A phenylalanine on a helix of the target, an anti-sigma B factor antagonist from Nonomuraea, offers its ring to several side chains of a nanobody at once. Around it lies a mostly helical surface, with hydrophobic patches bordered by arginines.

Target sequence: MEERGQGQKDGLAIGMWHSDVCPVIGLQGELQAATIGDFFDQMGRVLADRPDVVVVDLSRVAFCDFDGVSALAGADRRARQLGARLVLAGAQGRCAQILHRTGLDRILRPLPIEAQAATTMPA

Starting nanobody: QVQLVESGGGLVQPGGRLRLSCAASGFTFSETNFQWYRQSPGTERELVAAISFFENFTDYGDSVKGRFTISRDNAKTTVYLEMNSLKPEDTATYYCSAFEDGRRYWGRGTQVTVSS

Predicted complex (target, then binder):
């Protein structure tokens, strides 16, 4: 049973849906210190169902700083502890740049969004 | 229970050097990014330096670039800040910081005073 996903804080909108085989957490806006808490709350709800794979769709993330990268790394660690693989998808622009500069893109090899994930939701 | 404890602050003359330490406990240290912040009375905390856990990527605030070096020792679960060519404007309380489980943690801070 799927529910309409909602989670919004200043600067970040969060949606959840399912693609063919796994849950997708869609992020839109800015991933930074002020918005990380809502992301972790949604991640916790998704991981409670014990999925094999969770996709975090970054295609609509306009800004991600070092705190945002730290959140994604922490989410990956939480997922692994619960037996899930976290996949980052669709990163572009400044978000892709900081993932590359910090090395997180070499740990969590992002996949092109056009082949995998749903578009931006819920907004 | 996560904890950050800074040490190594003190009084130093302009042009001097100091090395700050941040002992981290309760973190998955080898997978945690760390930052140093500083704050003078009446101002907001400002980012001084950041270090990632993967490939030890580092970044610095403009006012300290070239003078300060952040590093980490995973075996000792400790983050360092080497401060060289200290100036009076570097006088501040220095805080170690990290995110764990969506929350930012701070140490109690260590005072650095640069004065003649």
């Amino acid at each position: 049973m799927e529910e309409r996903g909602q989670g919004q804080k200043d600067g970040l909108a969060i949606g959840m849906w399912h693609s063919d085989v796994c849950p997708v957490i869609g992020l839109q806006g800015e991933l930074q210190a002020a918005t990380i808490g809502d992301f972790f709350d949604q991640m916790g709800r998704v991981l409670a169902d014990r999925p094999d794979v969770v996709v975090v769709d970054l295609s609509r993330v306009a800004f991600c700083d070092f705190d945002g990268v730290s959140a994604l790394a922490g989410a990956d660690r939480r997922a692994r502890q619960l037996g899930a693989r976290l996949v980052l998808a669709g990163a572009q622009g400044r978000c892709a740049q900081i993932l590359h500069r910090t090395g997180l893109d070499r740990i969590l090899r992002p996949l092109p969004i056009e082949a995998q994930a749903a578009t931006t939701m819920p907004a | 229970q996560v904890q950050l404890v800074e040490s190594g602050g003190g009084l130093v003359q302009p042009g001097g050097r100091l090395r700050l330490s941040c002992a981290a406990s309760g973190f998955t240290f080898s997978e945690t990014n760390f930052q140093w912040y500083r704050q003078s009375p009446g101002t907001e905390r400002e980012l001084v330096a950041a270090i990632s856990f993967f490939e030890n990527f580092t970044d610095y605030g403009d006012s300290v670039k070239g003078r300060f070096t952040i590093s980490r020792d995973n075996a000792k679960t400790t983050v360092y800040l080497e401060m060289n060519s200290l100036k009076p404007e570097d006088t501040a309380t220095y805080y170690c910081s990290a995110f764990e489980d969506g929350r930012r943690y701070w140490g109690r801070g260590t005072q650095v005073t640069v004065s003649s």

Each chain is numbered sequentially, without an antibody numbering scheme. Every structure and every effect on binding described here comes from computation, with no experiment behind it.

That phenylalanine is the target's F66, initially surrounded by binder residues N33, Q35, A50, S52 and F57. CDR1 also reaches the target's R77 and R80, CDR2 lies along its R101 to I107, and CDR3 meets its I36 and D67. Each mutant is built on the current lead, the best design so far, and compared with it.

The first mutant changes F to L at position 57 in CDR2 and R to K at position 103 in CDR3. The binder's F57 rests against the target's F66, R101 and T102, while its R103 has no lasting contact. Computed binding goes down sharply, and no reliable pose emerges. The swap at 57 is the likelier cause, since it alters a contacting residue, but it is not tested alone.

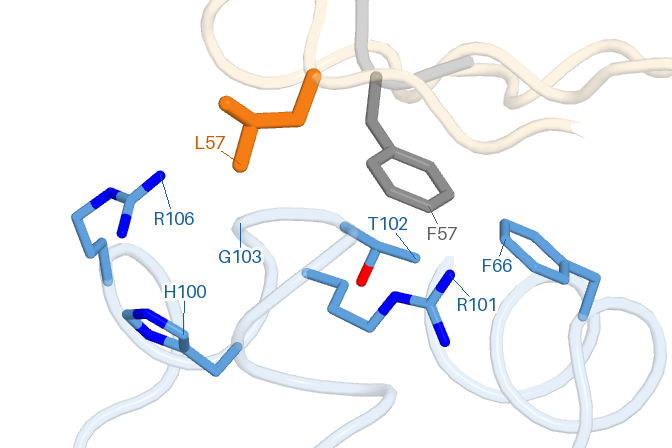
F to L at binder position 57 near the target's F66, R101 and T102, with the old side chain gray, the new one orange and target residues blue. Here and below, any dashes link polar atoms that lie close in one sampled model; the text follows the consensus of the predictions, so the two can differ.

The next mutant pairs F to L at position 57 with F to L at position 53, where the CDR2 ring touches the target's A73 and I107. Predicted binding is far weaker, again without a trustworthy pose. Leucine keeps the hydrophobic character but changes the shape, and its recurrence suggests that it fits position 57 poorly.

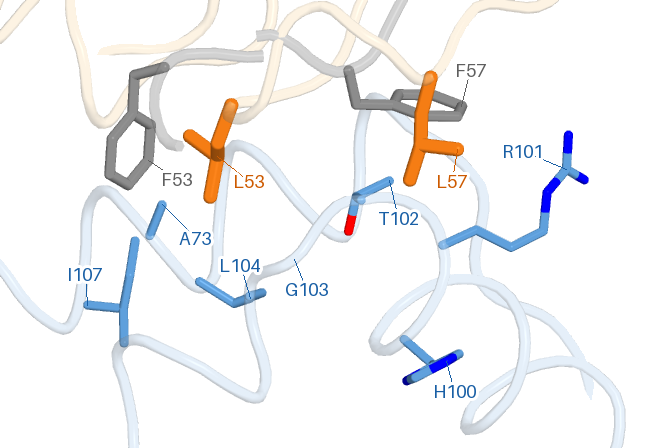
F to L at binder positions 53 and 57, with the target's A73, R101, T102 and I107.

Q to T at position 35 comes with G to P at position 102. The binder's Q35 lies against the target's F66 and hydrogen-bonds to D67, and its G102, in CDR3, only grazes I36, G37 and F40. Computed binding is essentially unchanged, so the starting design remains the lead. Both new residues make only faint contact, and the binder's F53 leaves the target's A73. Compensation may explain the tie: framework Y37 now bonds to the target's D67, and the binder's F99 and D101 reach F40.

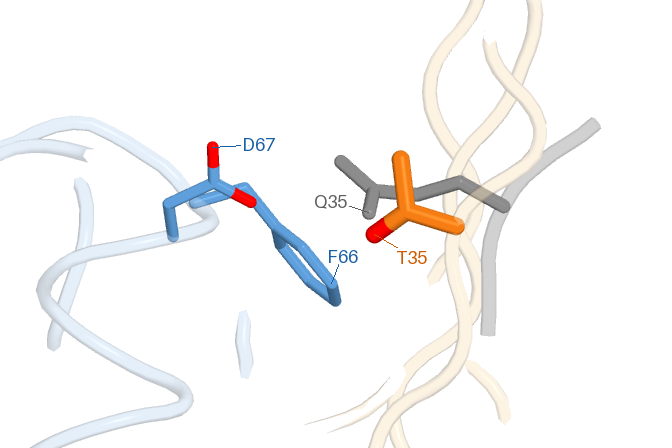
Q to T at binder position 35, beside the target's F66 and D67.

Another mutant changes F to Y at position 53, next to the target's A73 and I107, and F to V at position 99, where the CDR3 ring meets its A33, I36 and D67. Predicted binding is much stronger, and both swaps enter the new lead. Y53 keeps the contact with A73 and V99 the one with I36, while the binder's D101 settles against the target's F40. The smaller valine may let CDR3 seat differently, but the contacts do not explain so large a gain or assign it to either swap.

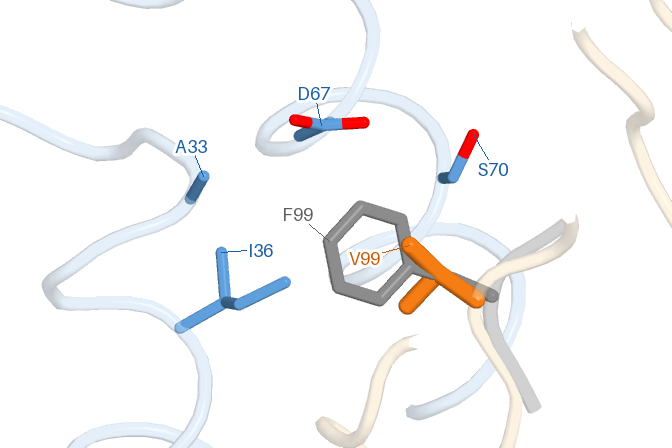
F to V at binder position 99, with the target's A33, I36, D67 and S70.

Y to R at position 53 and F to K at position 57 replace the rings that touch the target's A73 and its F66, R101 and T102, respectively. Computed binding goes down steeply, and the complex cannot be modelled with confidence. Two new positive charges near the target's R80, R101 and R106 plausibly bring repulsion while giving up hydrophobic packing.

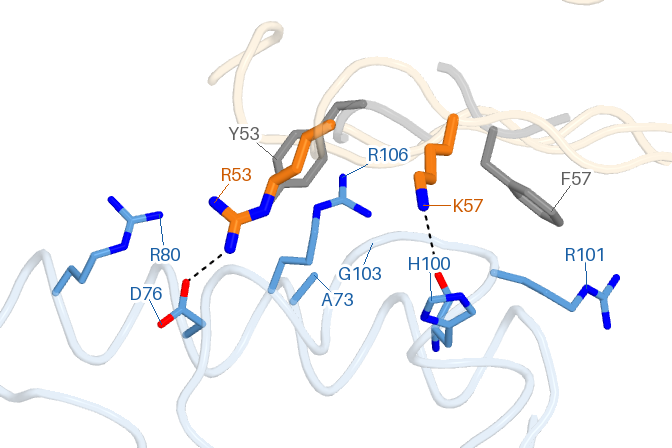
Y to R at binder position 53 and F to K at 57, with the target's A73, R80, R101 and R106.

T to D at position 28 in CDR1 is combined with V to H at position 99. The threonine leans on the target's R77, and the valine on its I36. The result is far weaker predicted binding and an uncertain pose. Polar histidine may be a poor partner for the hydrophobic I36, although the aspartate could also be responsible, despite the arginine nearby.

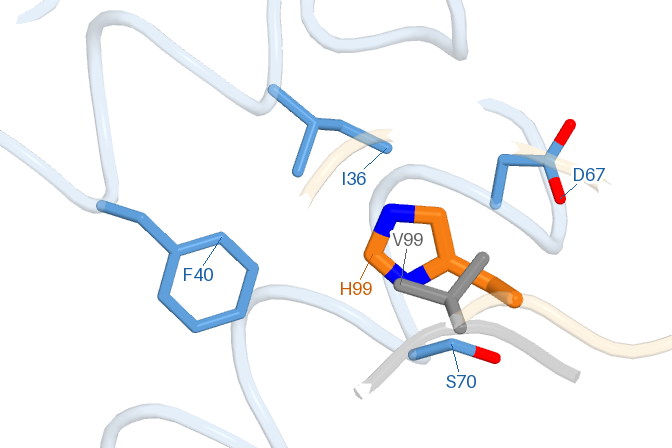
V to H at binder position 99, near the target's I36, F40, D67 and S70.

Within CDR2, a mutant changes S to I at position 52 and F to W at position 54. The serine touches the target's F66, and the phenylalanine lies among its V69, T102, G103, L104 and I107. Computed binding goes down by a wide margin. I52 still meets F66, and W54 reaches A73 and hydrogen-bonds to the target's T102 backbone. The binder's D59 gains contact with F66, but its N33 and Q35 lose their packing there. The extra bulk probably props CDR1 away from the surface.

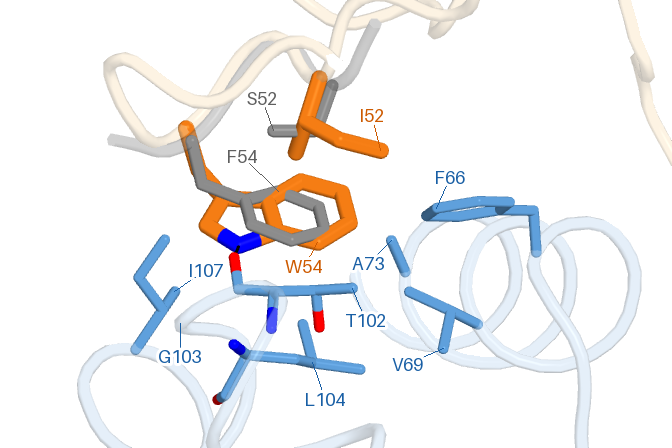
S to I at binder position 52 and F to W at 54, with the target's F66, V69, A73, T102 and I107.

In CDR1, T to K at position 28 accompanies T to I at position 32. The first threonine rests on the target's R77, and the second just brushes it. Predicted binding is much weaker, with no dependable pose. Lysine beside arginine suggests charge repulsion, though isoleucine might also disturb the loop.

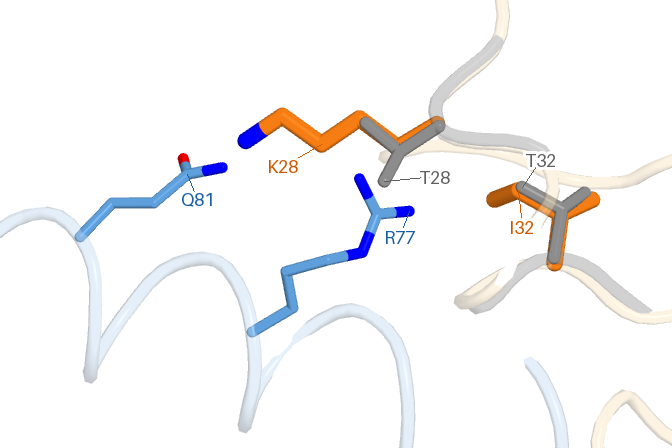
T to K at binder position 28 and T to I at 32, laid onto the earlier design's pose beside the target's R77 and Q81.

E to D at position 31 is tried with D to L at position 101. The binder's E31 lies along the target's R77 and forms a salt bridge with R80, and its D101 touches F40. Computed binding goes down heavily, and the model finds no convincing placement. Aspartate keeps the charge but may be too short for the bridge, while leucine removes a negative charge from a region rich in target arginines.

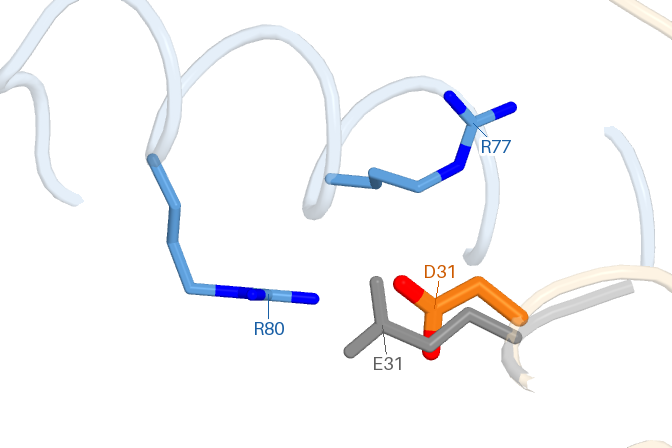
E to D at binder position 31, with the target's R77 and R80.

A to V at position 50 and G to Y at position 102 enlarge two small residues. The CDR2 alanine sits against the target's F66, and the glycine skims its I36, G37 and F40. Predicted binding comes out far weaker. V50 still touches F66, and Y102 meets F40 while the binder's D101 loses that contact. Crowding by either the branched valine or the rigid ring is possible, but the contacts do not settle the cause.

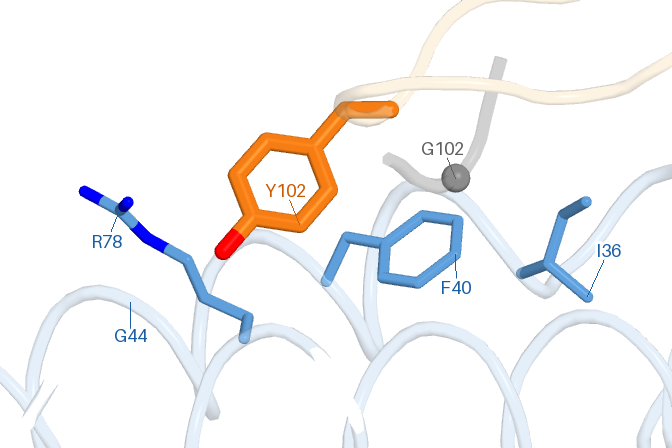
G to Y at binder position 102, among the target's I36, F40, G44 and R78.

T to G at position 32 is joined by N to P at position 33. The binder's T32 has only a glancing contact with the target's R77, whereas its N33 touches F66 and hydrogen-bonds to S70. Computed binding goes down greatly, leaving the pose unresolved. Proline cannot make the asparagine's bond, and placing it next to a flexible glycine may reshape CDR1.

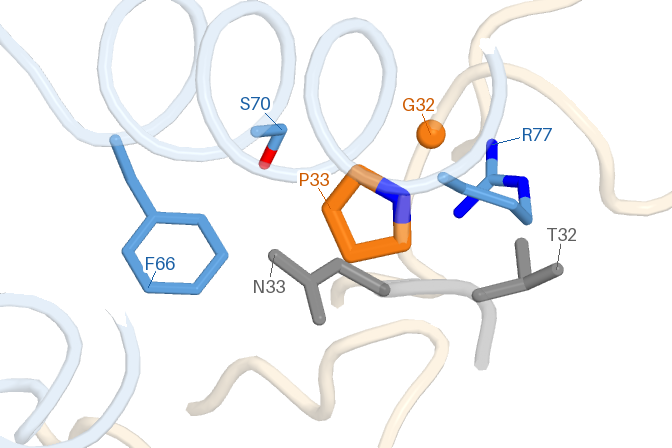
T to G at binder position 32 and N to P at 33, with the target's F66, S70 and R77.

D to N at position 59 and D to N at position 101 neutralize two binder acids with little change of shape. The first, in CDR2, forms a salt bridge with the target's R101, and the second adjoins its F40. Predicted binding is weaker. N101 stays against F40, but N59 has no persistent partner. The lost bridge is a likely cause, perhaps along with reduced overall attraction to this basic surface.

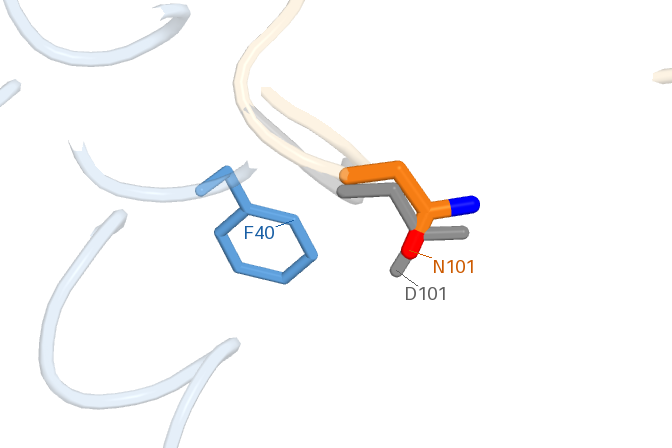
D to N at binder position 101, beside the target's F40.

S to M at position 52 comes with D to L at position 101, replacing residues that touch the target's F66 and F40, respectively. Computed binding goes down markedly, and no credible pose results. Both enlargements at 52 and all replacements at 101 have now accompanied losses. This suggests a need for a small residue at one and an acid at the other, though each swap has had a companion.

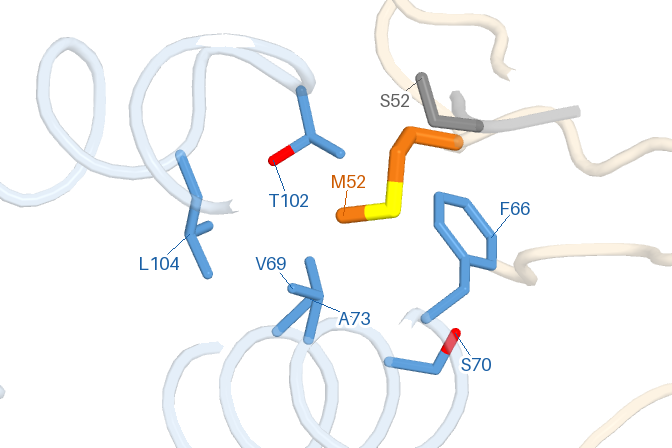
S to M at binder position 52, near the target's F66, V69, S70 and T102.

A further mutant changes F to V at position 57 and G to L at position 102. The ring contacts the target's F66, R101 and T102, while the glycine hardly reaches its I36, G37 and F40. Predicted binding is stronger, and the lead takes on both swaps. The pose shifts: V57 keeps R101 and T102 but leaves F66, and L102 nestles among the target's F40, M43, A75 and R78. The binder's Q35 moves its hydrogen bond from D67 to S70, and its Y37 takes over D67. Leucine probably fills a hydrophobic hollow that glycine leaves empty, perhaps fitting better than proline or tyrosine. Position 57 evidently can do without a ring, at least with this partner.

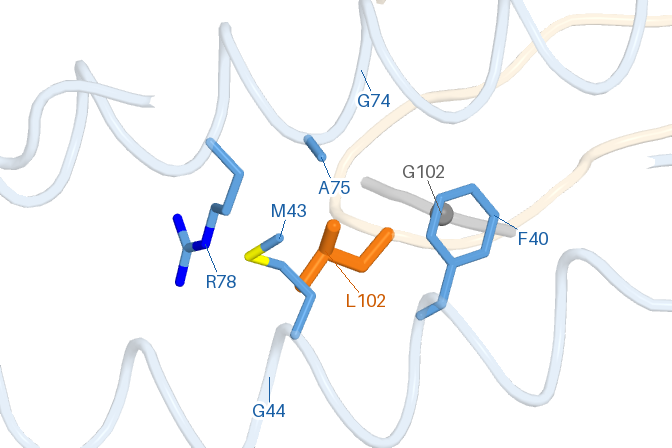
G to L at binder position 102, with the old binder laid onto the new pose near the target's F40, M43, A75 and R78.

E to Y at position 31 is paired with N to S at position 33. The binder's E31 makes a backbone hydrogen bond with the target's R77 and a salt bridge with R80, and its N33 touches F66 and bonds to S70. Computed binding goes down substantially. Y31 merely brushes R77, and S33 holds no steady contact. Tyrosine lacks the charge and serine apparently lacks the reach, so two polar anchors disappear together.

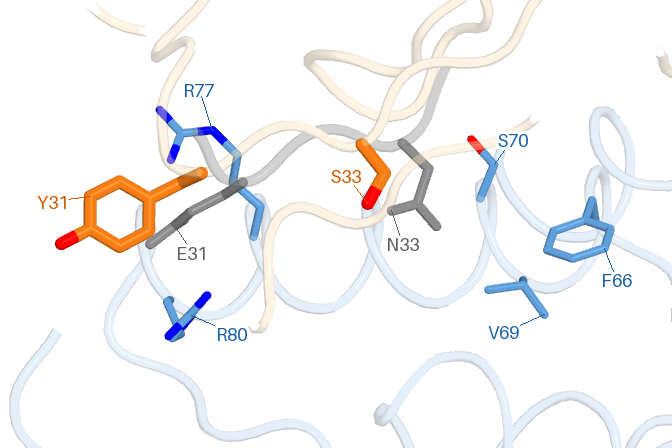
E to Y at binder position 31 and N to S at 33, with the target's F66, S70, R77 and R80.

F to V at position 54 comes with V to F at position 99. In the current lead, F54 lies on the target's G103 and I107, while V99 touches its F40 and makes a backbone hydrogen bond with R77. Computed binding goes up, and both swaps are carried forward. V54 keeps the old contacts and adds the target's T102. The restored F99 keeps its own and adds the target's I36, S70 and A71. The shifted pose may suit this ring better than the starting pose does, though the valine could equally contribute.

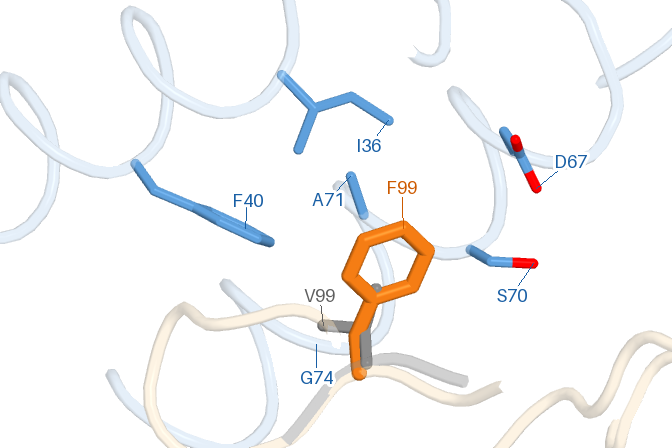
V to F at binder position 99, among the target's I36, F40, S70 and A71.

T to Y at position 28 is combined with Y to P at position 53. The threonine rests against the target's R77, and the tyrosine by now only skirts its A73, D76, L104 and I107. Predicted binding is weaker. Y28 still meets R77, but P53 makes no lasting contact, and the binder's E55 loses its salt bridge with the target's R106. Proline may bend CDR2 enough to displace that neighbor.

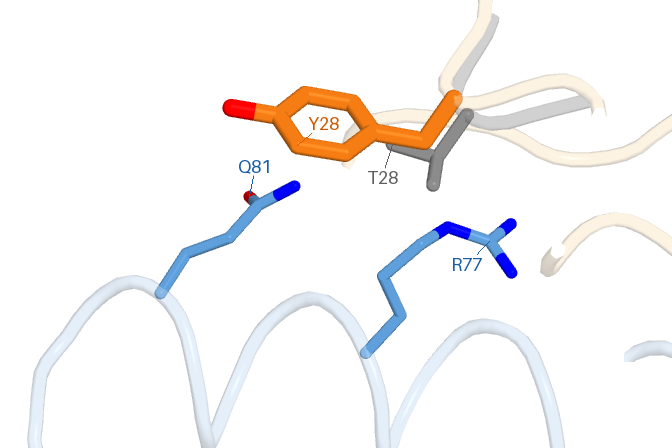
T to Y at binder position 28, next to the target's R77 and Q81.

The best design overall carries F to Y at position 53, F to V at positions 54 and 57, and G to L at position 102, with position 99 back at its original F. Its modelled interface is confident, and its predicted binding is far stronger than that of the start.

Final nanobody: QVQLVESGGGLVQPGGRLRLSCAASGFTFSETNFQWYRQSPGTERELVAAISYVENVTDYGDSVKGRFTISRDNAKTTVYLEMNSLKPEDTATYYCSAFEDLRRYWGRGTQVTVSS

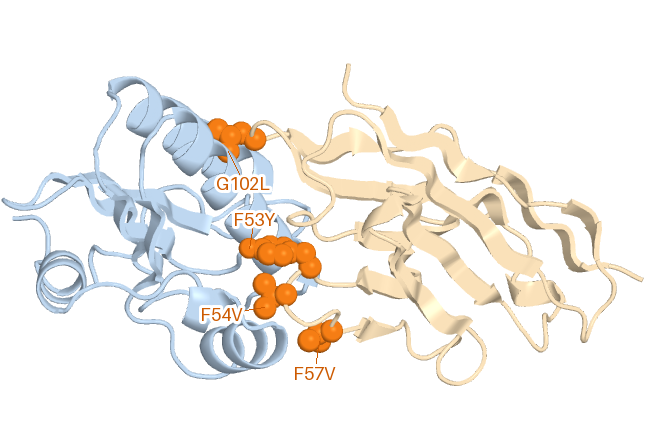
The whole final complex, with the target pale blue, the binder pale orange and the side chains that differ from the start as orange spheres.

For this target, the predictions favor hydrophobic packing bordered by polar anchors, though paired swaps leave individual contributions uncertain. In CDR3, they favor phenylalanine at 99 and leucine at 102 against the patch around the target's F40. In CDR2, they favor small residues at 50 and 52 beside the target's F66, tyrosine at 53, and compact valines at 54 and 57 near its T102. The binder's N33, Q35 and Y37 supply hydrogen bonds to the target's S70 and D67, and its R104 pairs with D67. Acids at binder positions 31, 55, 59 and 100 meet the target's R80, R106, R101 and R77, respectively, and threonine at 28 and aspartate at 101 appear worth keeping. The predictions argue against added bulk beside the target's F66, leucine at binder position 57, positive charges facing the target's arginines, proline at binder positions 33 or 53, and swaps that shorten or neutralize the anchoring side chains.